# An antibody Fv against glycine cleavage system H protein

The starting design is a 227-residue antibody Fv, made of heavy and light variable domains, set against the glycine cleavage system H protein from Planctomycetota. All structures here are predictions, and every effect on binding is computed from them rather than measured.

Target sequence: MNPEDLKYSKTHEWVQVKGKQARIGITAHAISELGDLTFLELSAEEGEVINQGDSFGEVESVKTTSELYSPISGKVIAVNEDLGDMLDELTDDPYETGWMIEVEIATPDEIEELLGNEAYEKHCQD

Starting design: VH: QVQLQQSGAELMKPGASVKISCKSTGYNFTKRYMEWIKQRPGHGLEWIGEINPGDGETNYNEKFKGKATFTADTSSNTAYMQLSSLTFEDSAVYYCARLFSRRQSGEMDYWGQGTSVTVSS VL: DIVMTQSPSSLSASLGGRVTITCKASQDIDDKLGWYQHRPGKGPRLLIHYATMSQPGIPSRFSGGGSGRDYSFNISNLEPEDIATYYCLQFYSPPTFGGGTKLEIK

Folding the sequences together gives this model.
Amino acid sequence: MNPEDLKYSKTHEWVQVKGKQARIGITAHAISELGDLTFLELSAEEGEVINQGDSFGEVESVKTTSELYSPISGKVIAVNEDLGDMLDELTDDPYETGWMIEVEIATPDEIEELLGNEAYEKHCQD
Amino acid sequence: QVQLQQSGAELMKPGASVKISCKSTGYNFTKRYMEWIKQRPGHGLEWIGEINPGDGETNYNEKFKGKATFTADTSSNTAYMQLSSLTFEDSAVYYCARLFSRRQSGEMDYWGQGTSVTVSS
Amino acid sequence: DIVMTQSPSSLSASLGGRVTITCKASQDIDDKLGWYQHRPGKGPRLLIHYATMSQPGIPSRFSGGGSGRDYSFNISNLEPEDIATYYCLQFYSPPTFGGGTKLEIK
């Protein structure tokens, strides 16, 4: 997966667009900030309509708990239901094995609001 | 790491019954439907039906009602399909496959290696 | 039942080449279609989920497209390991498969 082909939210979710669908997960930076992951719940369900900024789940580490926010509006078409049992794989490969939900894009203009890789890297710098 | 391991080939006579097993590893067996699929030589693939190993709920393709019976054993993470009153038309390779999502009906993501059943007189 | 008409039933292509396989559904299936690779002696392998979404680890040379009733599957830069039979599957209703496409590489 080439990070330059992705779009990013300020809350550290990535988006891979494929036609009218998109795949969503959290970035390696998000995982680095969280630390050792202990729990993941993906509360979104197939068929559910979510709006930009809605929670689709929750991740927990030894340091903190964080909500997972959808960068875009869409209808959920798939959830990576094995991922809660595969936290090491999520940590090692957040952009492929670590995908979290897939959506049918409802509002394409929202994609243009997201950060490109260069802008996201600048956002991550303190 | 998800694996579905099926039982070996069966040579059967018409009128007999056969039971094919499918042992699951690498995921929570009770959280995903198990699908069963038939492939006859020279024919495509046909969906036979499914079982929810968590509660035993079954859904059968109408074409296979009375032919196939599904069960699951959660202590061994093994799903079973029994085929009854075997005929020549039951000669096929049979697959188990895991449903992609936790919901009923859908794509299958991981498949067993297949079990060949040959019915001959 | 939803009938999936898959074309062609067989094809032969050169290494490094490109092939296209199509499936036409008897009704609109709302992109609820998967593409499978089936090599002899093994179980089928899901390549493309929900018409266009590649499974993790699937090479980018495999792709899917289409909508409504008309769907396509493409393999570019053909490799020897691509020798297989390919199937579409609709999952809008109880699942039904296309008739399959046997790919040979000459």

Residues are numbered sequentially along each chain, not by an antibody numbering scheme.

The heavy chain faces mostly acidic target loops. Heavy R32, R98 and R102 form salt bridges in the patch made by target E81 and D82, heavy S101 hydrogen-bonds to target E46, and heavy F100 rests on target W99. The light chain lays CDR-L2 across the target strands carrying K18, Q21, R23, I77 and E102, with CDR-L1 alongside.

Each design is made from, and compared with, the best one so far, called the reference.

## Design 1: light M53->F

Light M53, in CDR-L2, lies against target K18, R23 and E102. Replacing it with phenylalanine makes predicted binding stronger, and this design becomes the reference.

F53 keeps those neighbours and also reaches target Q21 and A22. Although K18, R23 and E102 end in charges, their stems are hydrocarbon, and a flat ring probably covers this surface better than a thin, flexible methionine.

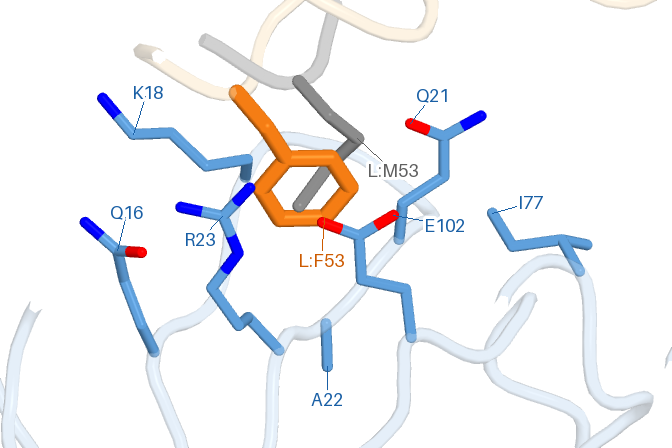
Light M53->F near target K18, Q21, A22, R23 and E102, with the old side chain in gray, the new one in orange and target residues in blue. These views use one predicted model apiece and draw its polar contacts as dashes; the text follows the consensus of the predictions, so the two can differ.

## Design 2: light D31->N and light S54->D

Light D31, in CDR-L1, forms a salt bridge with target K20 and a hydrogen bond to Q21. Light S54, in CDR-L2, makes a backbone hydrogen bond to target R23. With both mutated, predicted binding strengthens, and the pair is carried forward.

N31 gives up the salt bridge but keeps the bond to Q21 and packs against it, while light Y50 gains a backbone hydrogen bond to the same residue. D54 retains the R23 bond and adds a salt bridge with target K18. Either mutation could be responsible, since they arrive together.

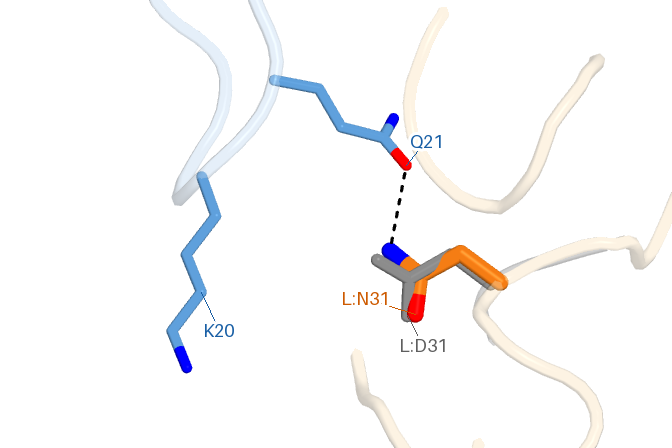
Light D31->N beside target K20 and Q21.

## Design 3: light F53->M

Light F53 covers target K18, Q21, A22, R23 and E102, and this mutation restores the original methionine. Predicted binding is much weaker, so the reference keeps F53.

M53 no longer reaches Q21 or A22, and light N31 also stops packing on Q21. This mirrors design 1 and supports the idea that the ring's broader coverage matters.

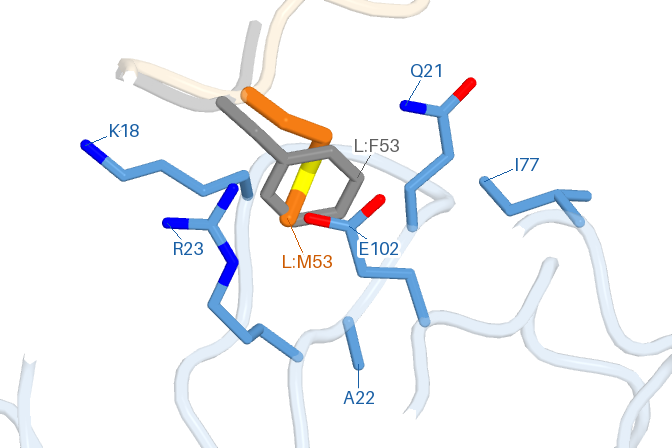
Light F53->M among target K18, Q21, A22, R23 and E102.

## Design 4: heavy R98->D

Heavy R98, at the base of CDR-H3, forms a salt bridge with target D82. Reversing its charge weakens predicted binding, and the mutation is dropped.

D98 makes no stable contact with the target. Heavy D109 also ceases to lie near the like charge of target D82, but any relief is evidently insufficient. The likely cost is the lost salt bridge, which a short, negative side chain cannot replace.

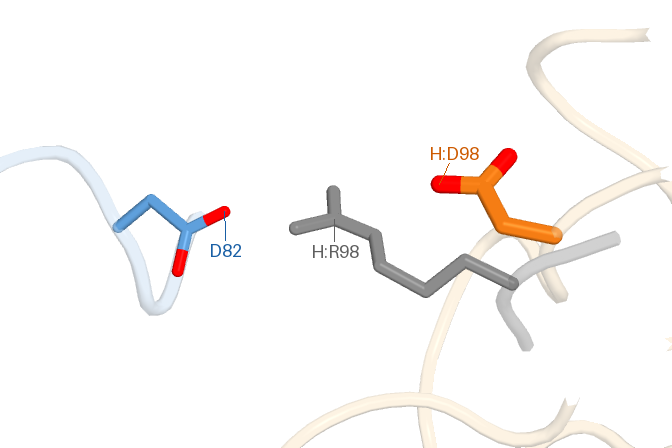
Heavy R98->D with target D82.

## Design 5: light N31->G

Light N31 hydrogen-bonds to target Q21 and packs against it. With glycine in its place, predicted binding is weaker, and N31 stays.

G31 has no lasting target contact, and the backbone bond between light Y50 and Q21 disappears too. The asparagine may therefore both bind Q21 and hold it in position for a neighbour.

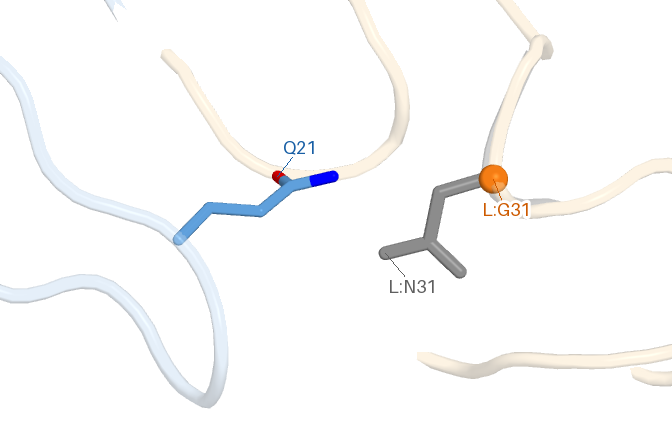
Light N31->G next to target Q21.

## Design 6: light Y50->L and light D54->V

In CDR-L2, light Y50 packs on target I77 and makes a backbone hydrogen bond to Q21. Light D54 has a salt bridge with target K18 and a backbone bond to R23. Making both residues aliphatic leaves predicted binding far weaker, and neither mutation is kept.

L50 still touches I77 but loses the Q21 bond. V54 preserves the R23 backbone bond but cannot pair with K18. Both lost polar contacts are plausible causes, and this design cannot separate them.

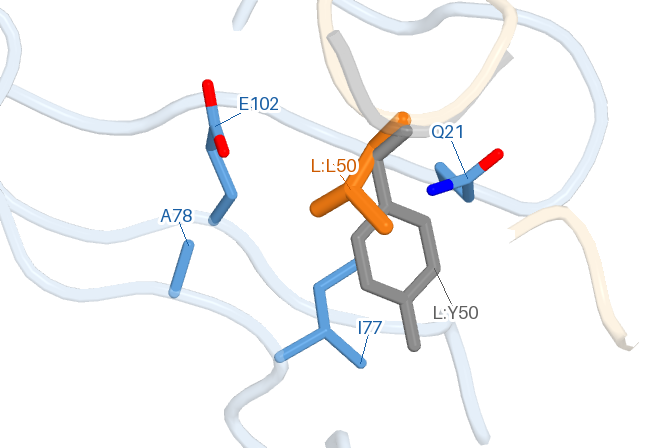
Light Y50->L near target Q21, I77, A78 and E102.

## Design 7: heavy S101->R

Heavy S101, in CDR-H3, hydrogen-bonds to target E46. Arginine here gives weaker predicted binding, so the serine remains.

R101 does pack on E46 and form a salt bridge with it, so the contacts do not explain the loss. Perhaps ordering a long side chain and stripping water from the charges costs more than the pair returns.

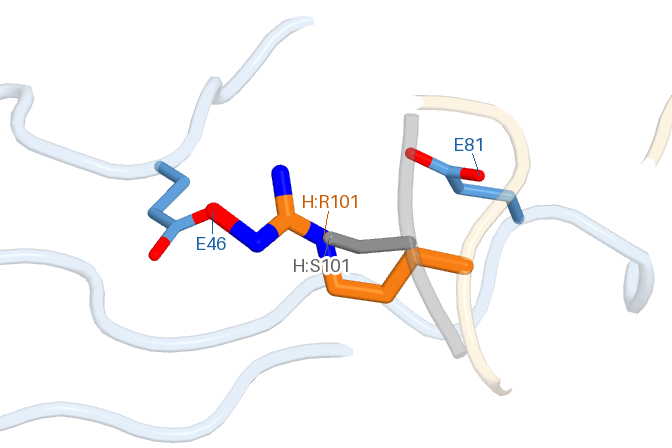
Heavy S101->R with target E46 and E81.

## Design 8: light Y50->G

This mutation removes the side chain of light Y50, the residue that lies on target I77 and bonds to Q21. Predicted binding weakens sharply, and the reference is unchanged.

G50 only grazes Q21 and leaves I77 uncovered. As a single mutation, it shows that position 50 matters in its own right. Leucine also loses the Q21 bond in design 6, so the aromatic side chain may set the local geometry as well as supply packing.

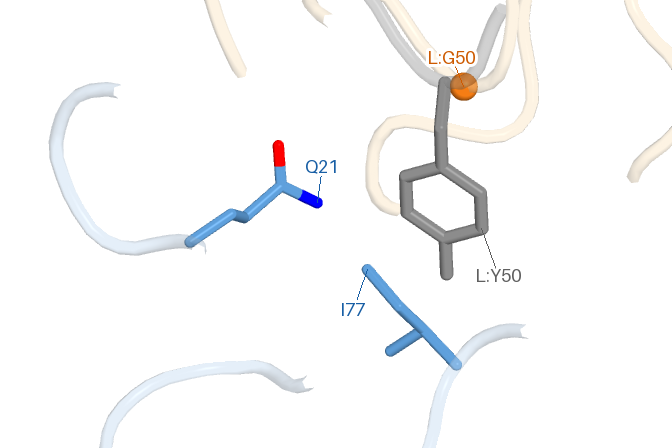
Light Y50->G facing target Q21 and I77.

## Design 9: light T52->W

Light T52, in CDR-L2, hydrogen-bonds to target Q21. Swapping it for tryptophan yields stronger predicted binding, and this design is the new reference.

W52 trades the hydrogen bond for packing on target K18 and G19. Light N31 stops packing on Q21, and light D54 loses its salt bridge with K18. A broad indole laid over a lysine stem and the exposed backbone of a glycine apparently outweighs these losses.

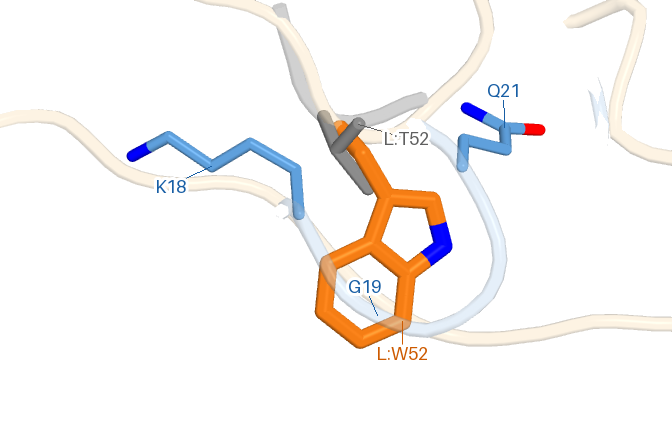
Light T52->W near target K18, G19 and Q21.

## Design 10: heavy R102->A

Heavy R102, in CDR-H3, engages target E81 through a salt bridge, packing and hydrogen bonds involving the backbone. Cutting it back to alanine leaves predicted binding about the same, and the reference retains R102.

A102 keeps only a backbone hydrogen bond to E81. The arginine side chain thus seems to add little overall, possibly because water competes well for these charges.

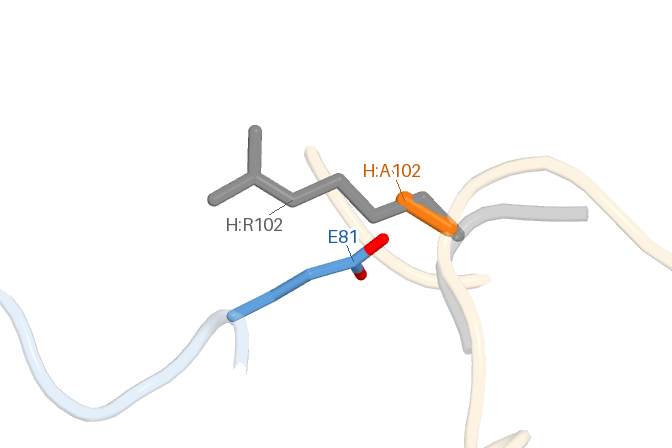
Heavy R102->A beside target E81.

## Design 11: light N31->H and light W52->D

Light N31 hydrogen-bonds to target Q21, and light W52 lies over target K18 and G19. Together the two mutations make predicted binding much weaker, and both are discarded.

H31 packs on Q21 without the hydrogen bond. D52 touches K18 and bonds to Q21 but leaves G19. Elsewhere, heavy R103 gains packing and a salt bridge with target E46. Losing the indole and losing the amide are both credible costs in light of designs 9 and 5, but their shares are unknown.

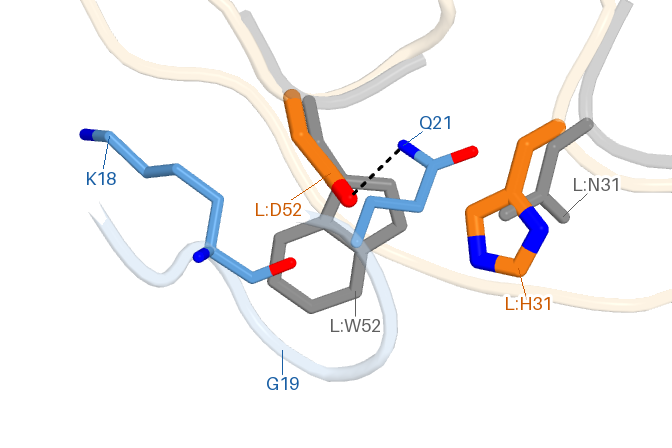
Light W52->D and light N31->H around target K18, G19 and Q21.

## Design 12: heavy S101->I and light F53->M

Heavy S101 bonds to target E46, while light F53 spans the target surface around Q21, A22 and R23. Predicted binding is far weaker with both replaced, so the reference stands.

The complex cannot be modelled with confidence, which leaves no new contacts to interpret. F53->M alone is very costly in design 3 and might account for this result, so the effect of the isoleucine remains uncertain.

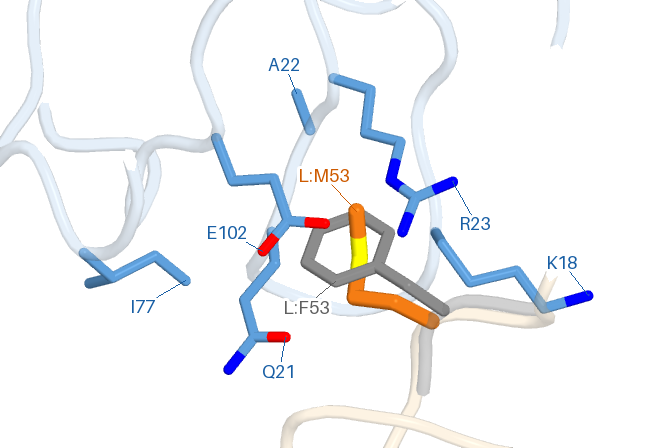
Light F53->M with target K18, Q21, A22, R23 and E102.

## Design 13: heavy R102->K

Heavy R102, with its salt bridge, packing and hydrogen bonds to target E81, becomes lysine. There is no appreciable change in predicted binding, and the mutation is not adopted.

K102 keeps the salt bridge and packing but loses the hydrogen bonds. Since arginine, lysine and alanine perform alike, neither charge nor length appears decisive here.

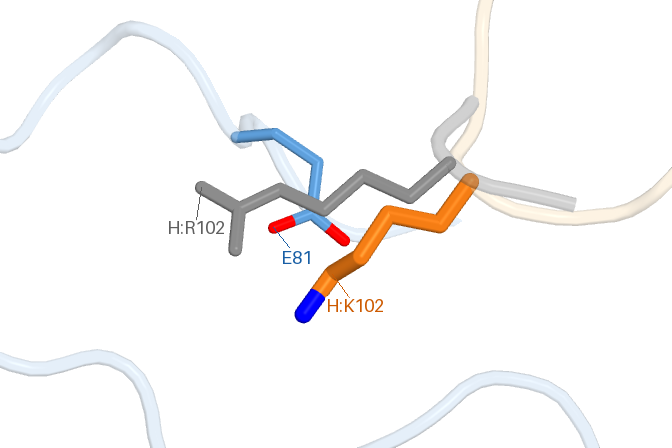
Heavy R102->K next to target E81.

## Design 14: heavy Y27->L

Heavy Y27, in CDR-H1, has no consistent contact with the target. Predicted binding holds about level with leucine, and the reference keeps the tyrosine.

L27 makes no steady contact either, which suggests that the position lies outside the working interface.

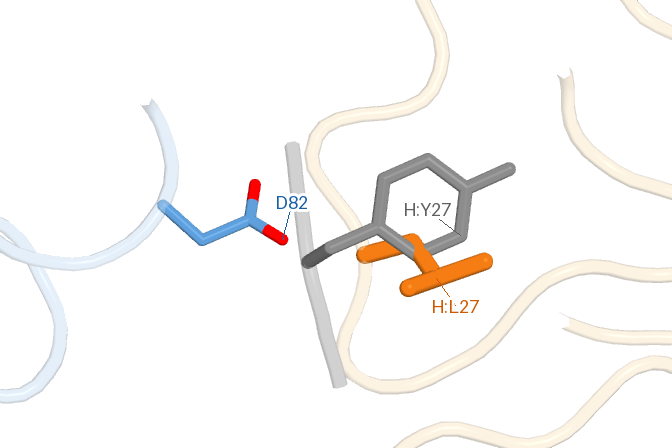
Heavy Y27->L, shown with target D82.

## Design 15: light N31->S

Light N31, hydrogen-bonded to target Q21, is shortened to serine. The result is weaker predicted binding, so N31 is retained.

S31 hardly reaches Q21, and light Y50 loses its backbone bond to that residue, just as with glycine. Polarity alone seems insufficient: the side chain probably needs the length and geometry to make the hydrogen bond.

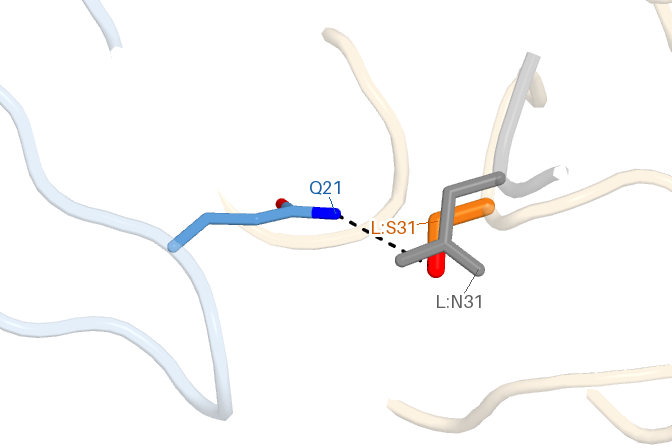
Light N31->S beside target Q21.

## The final design

The best design overall is design 9, which carries light D31->N, T52->W, M53->F and S54->D with an unchanged heavy chain. Its predicted binding is much stronger than that of the starting design, and its interface is modelled with confidence.

Final design: VH: QVQLQQSGAELMKPGASVKISCKSTGYNFTKRYMEWIKQRPGHGLEWIGEINPGDGETNYNEKFKGKATFTADTSSNTAYMQLSSLTFEDSAVYYCARLFSRRQSGEMDYWGQGTSVTVSS VL: DIVMTQSPSSLSASLGGRVTITCKASQDIDNKLGWYQHRPGKGPRLLIHYAWFDQPGIPSRFSGGGSGRDYSFNISNLEPEDIATYYCLQFYSPPTFGGGTKLEIK

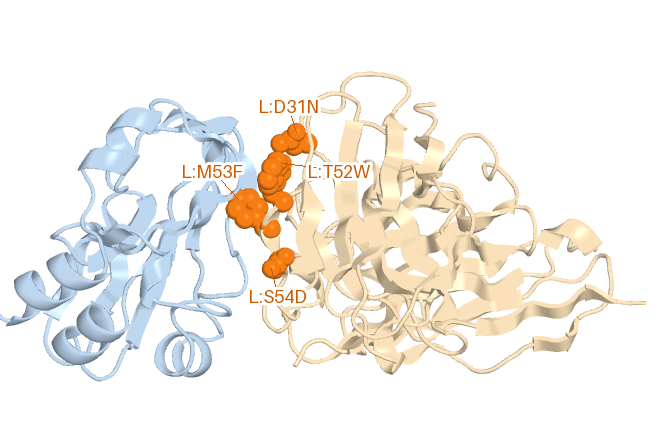
The whole final complex, with the target in pale blue, the binder in pale orange and the side chains that differ from the start as orange spheres.

## What this target wants from a binder

Above all, the predictions favor aromatic side chains in light CDR-L2: Y50 on target I77, W52 over target K18 and G19, and F53 across the strand surface around target Q21, A22 and R23. They also favor asparagine over glycine or serine at light 31, where it hydrogen-bonds to target Q21. Light D54 is compatible with this arrangement, though its own contribution is never isolated.

On the heavy chain, the predictions prefer arginine to aspartate at 98, opposite target D82, and the small, polar serine to arginine at 101, opposite target E46. Heavy 102 and 27 tolerate the substitutions tried. Other contacts, including heavy R32 with target D82 and heavy F100 with target W99, persist but go untested.

The predictions argue against shrinking the CDR-L2 aromatics, shortening light N31 or reversing the charge of heavy R98. They also caution against choosing a mutation just because it adds a salt bridge: on this highly charged surface, the clearest predicted gains come from aromatic packing.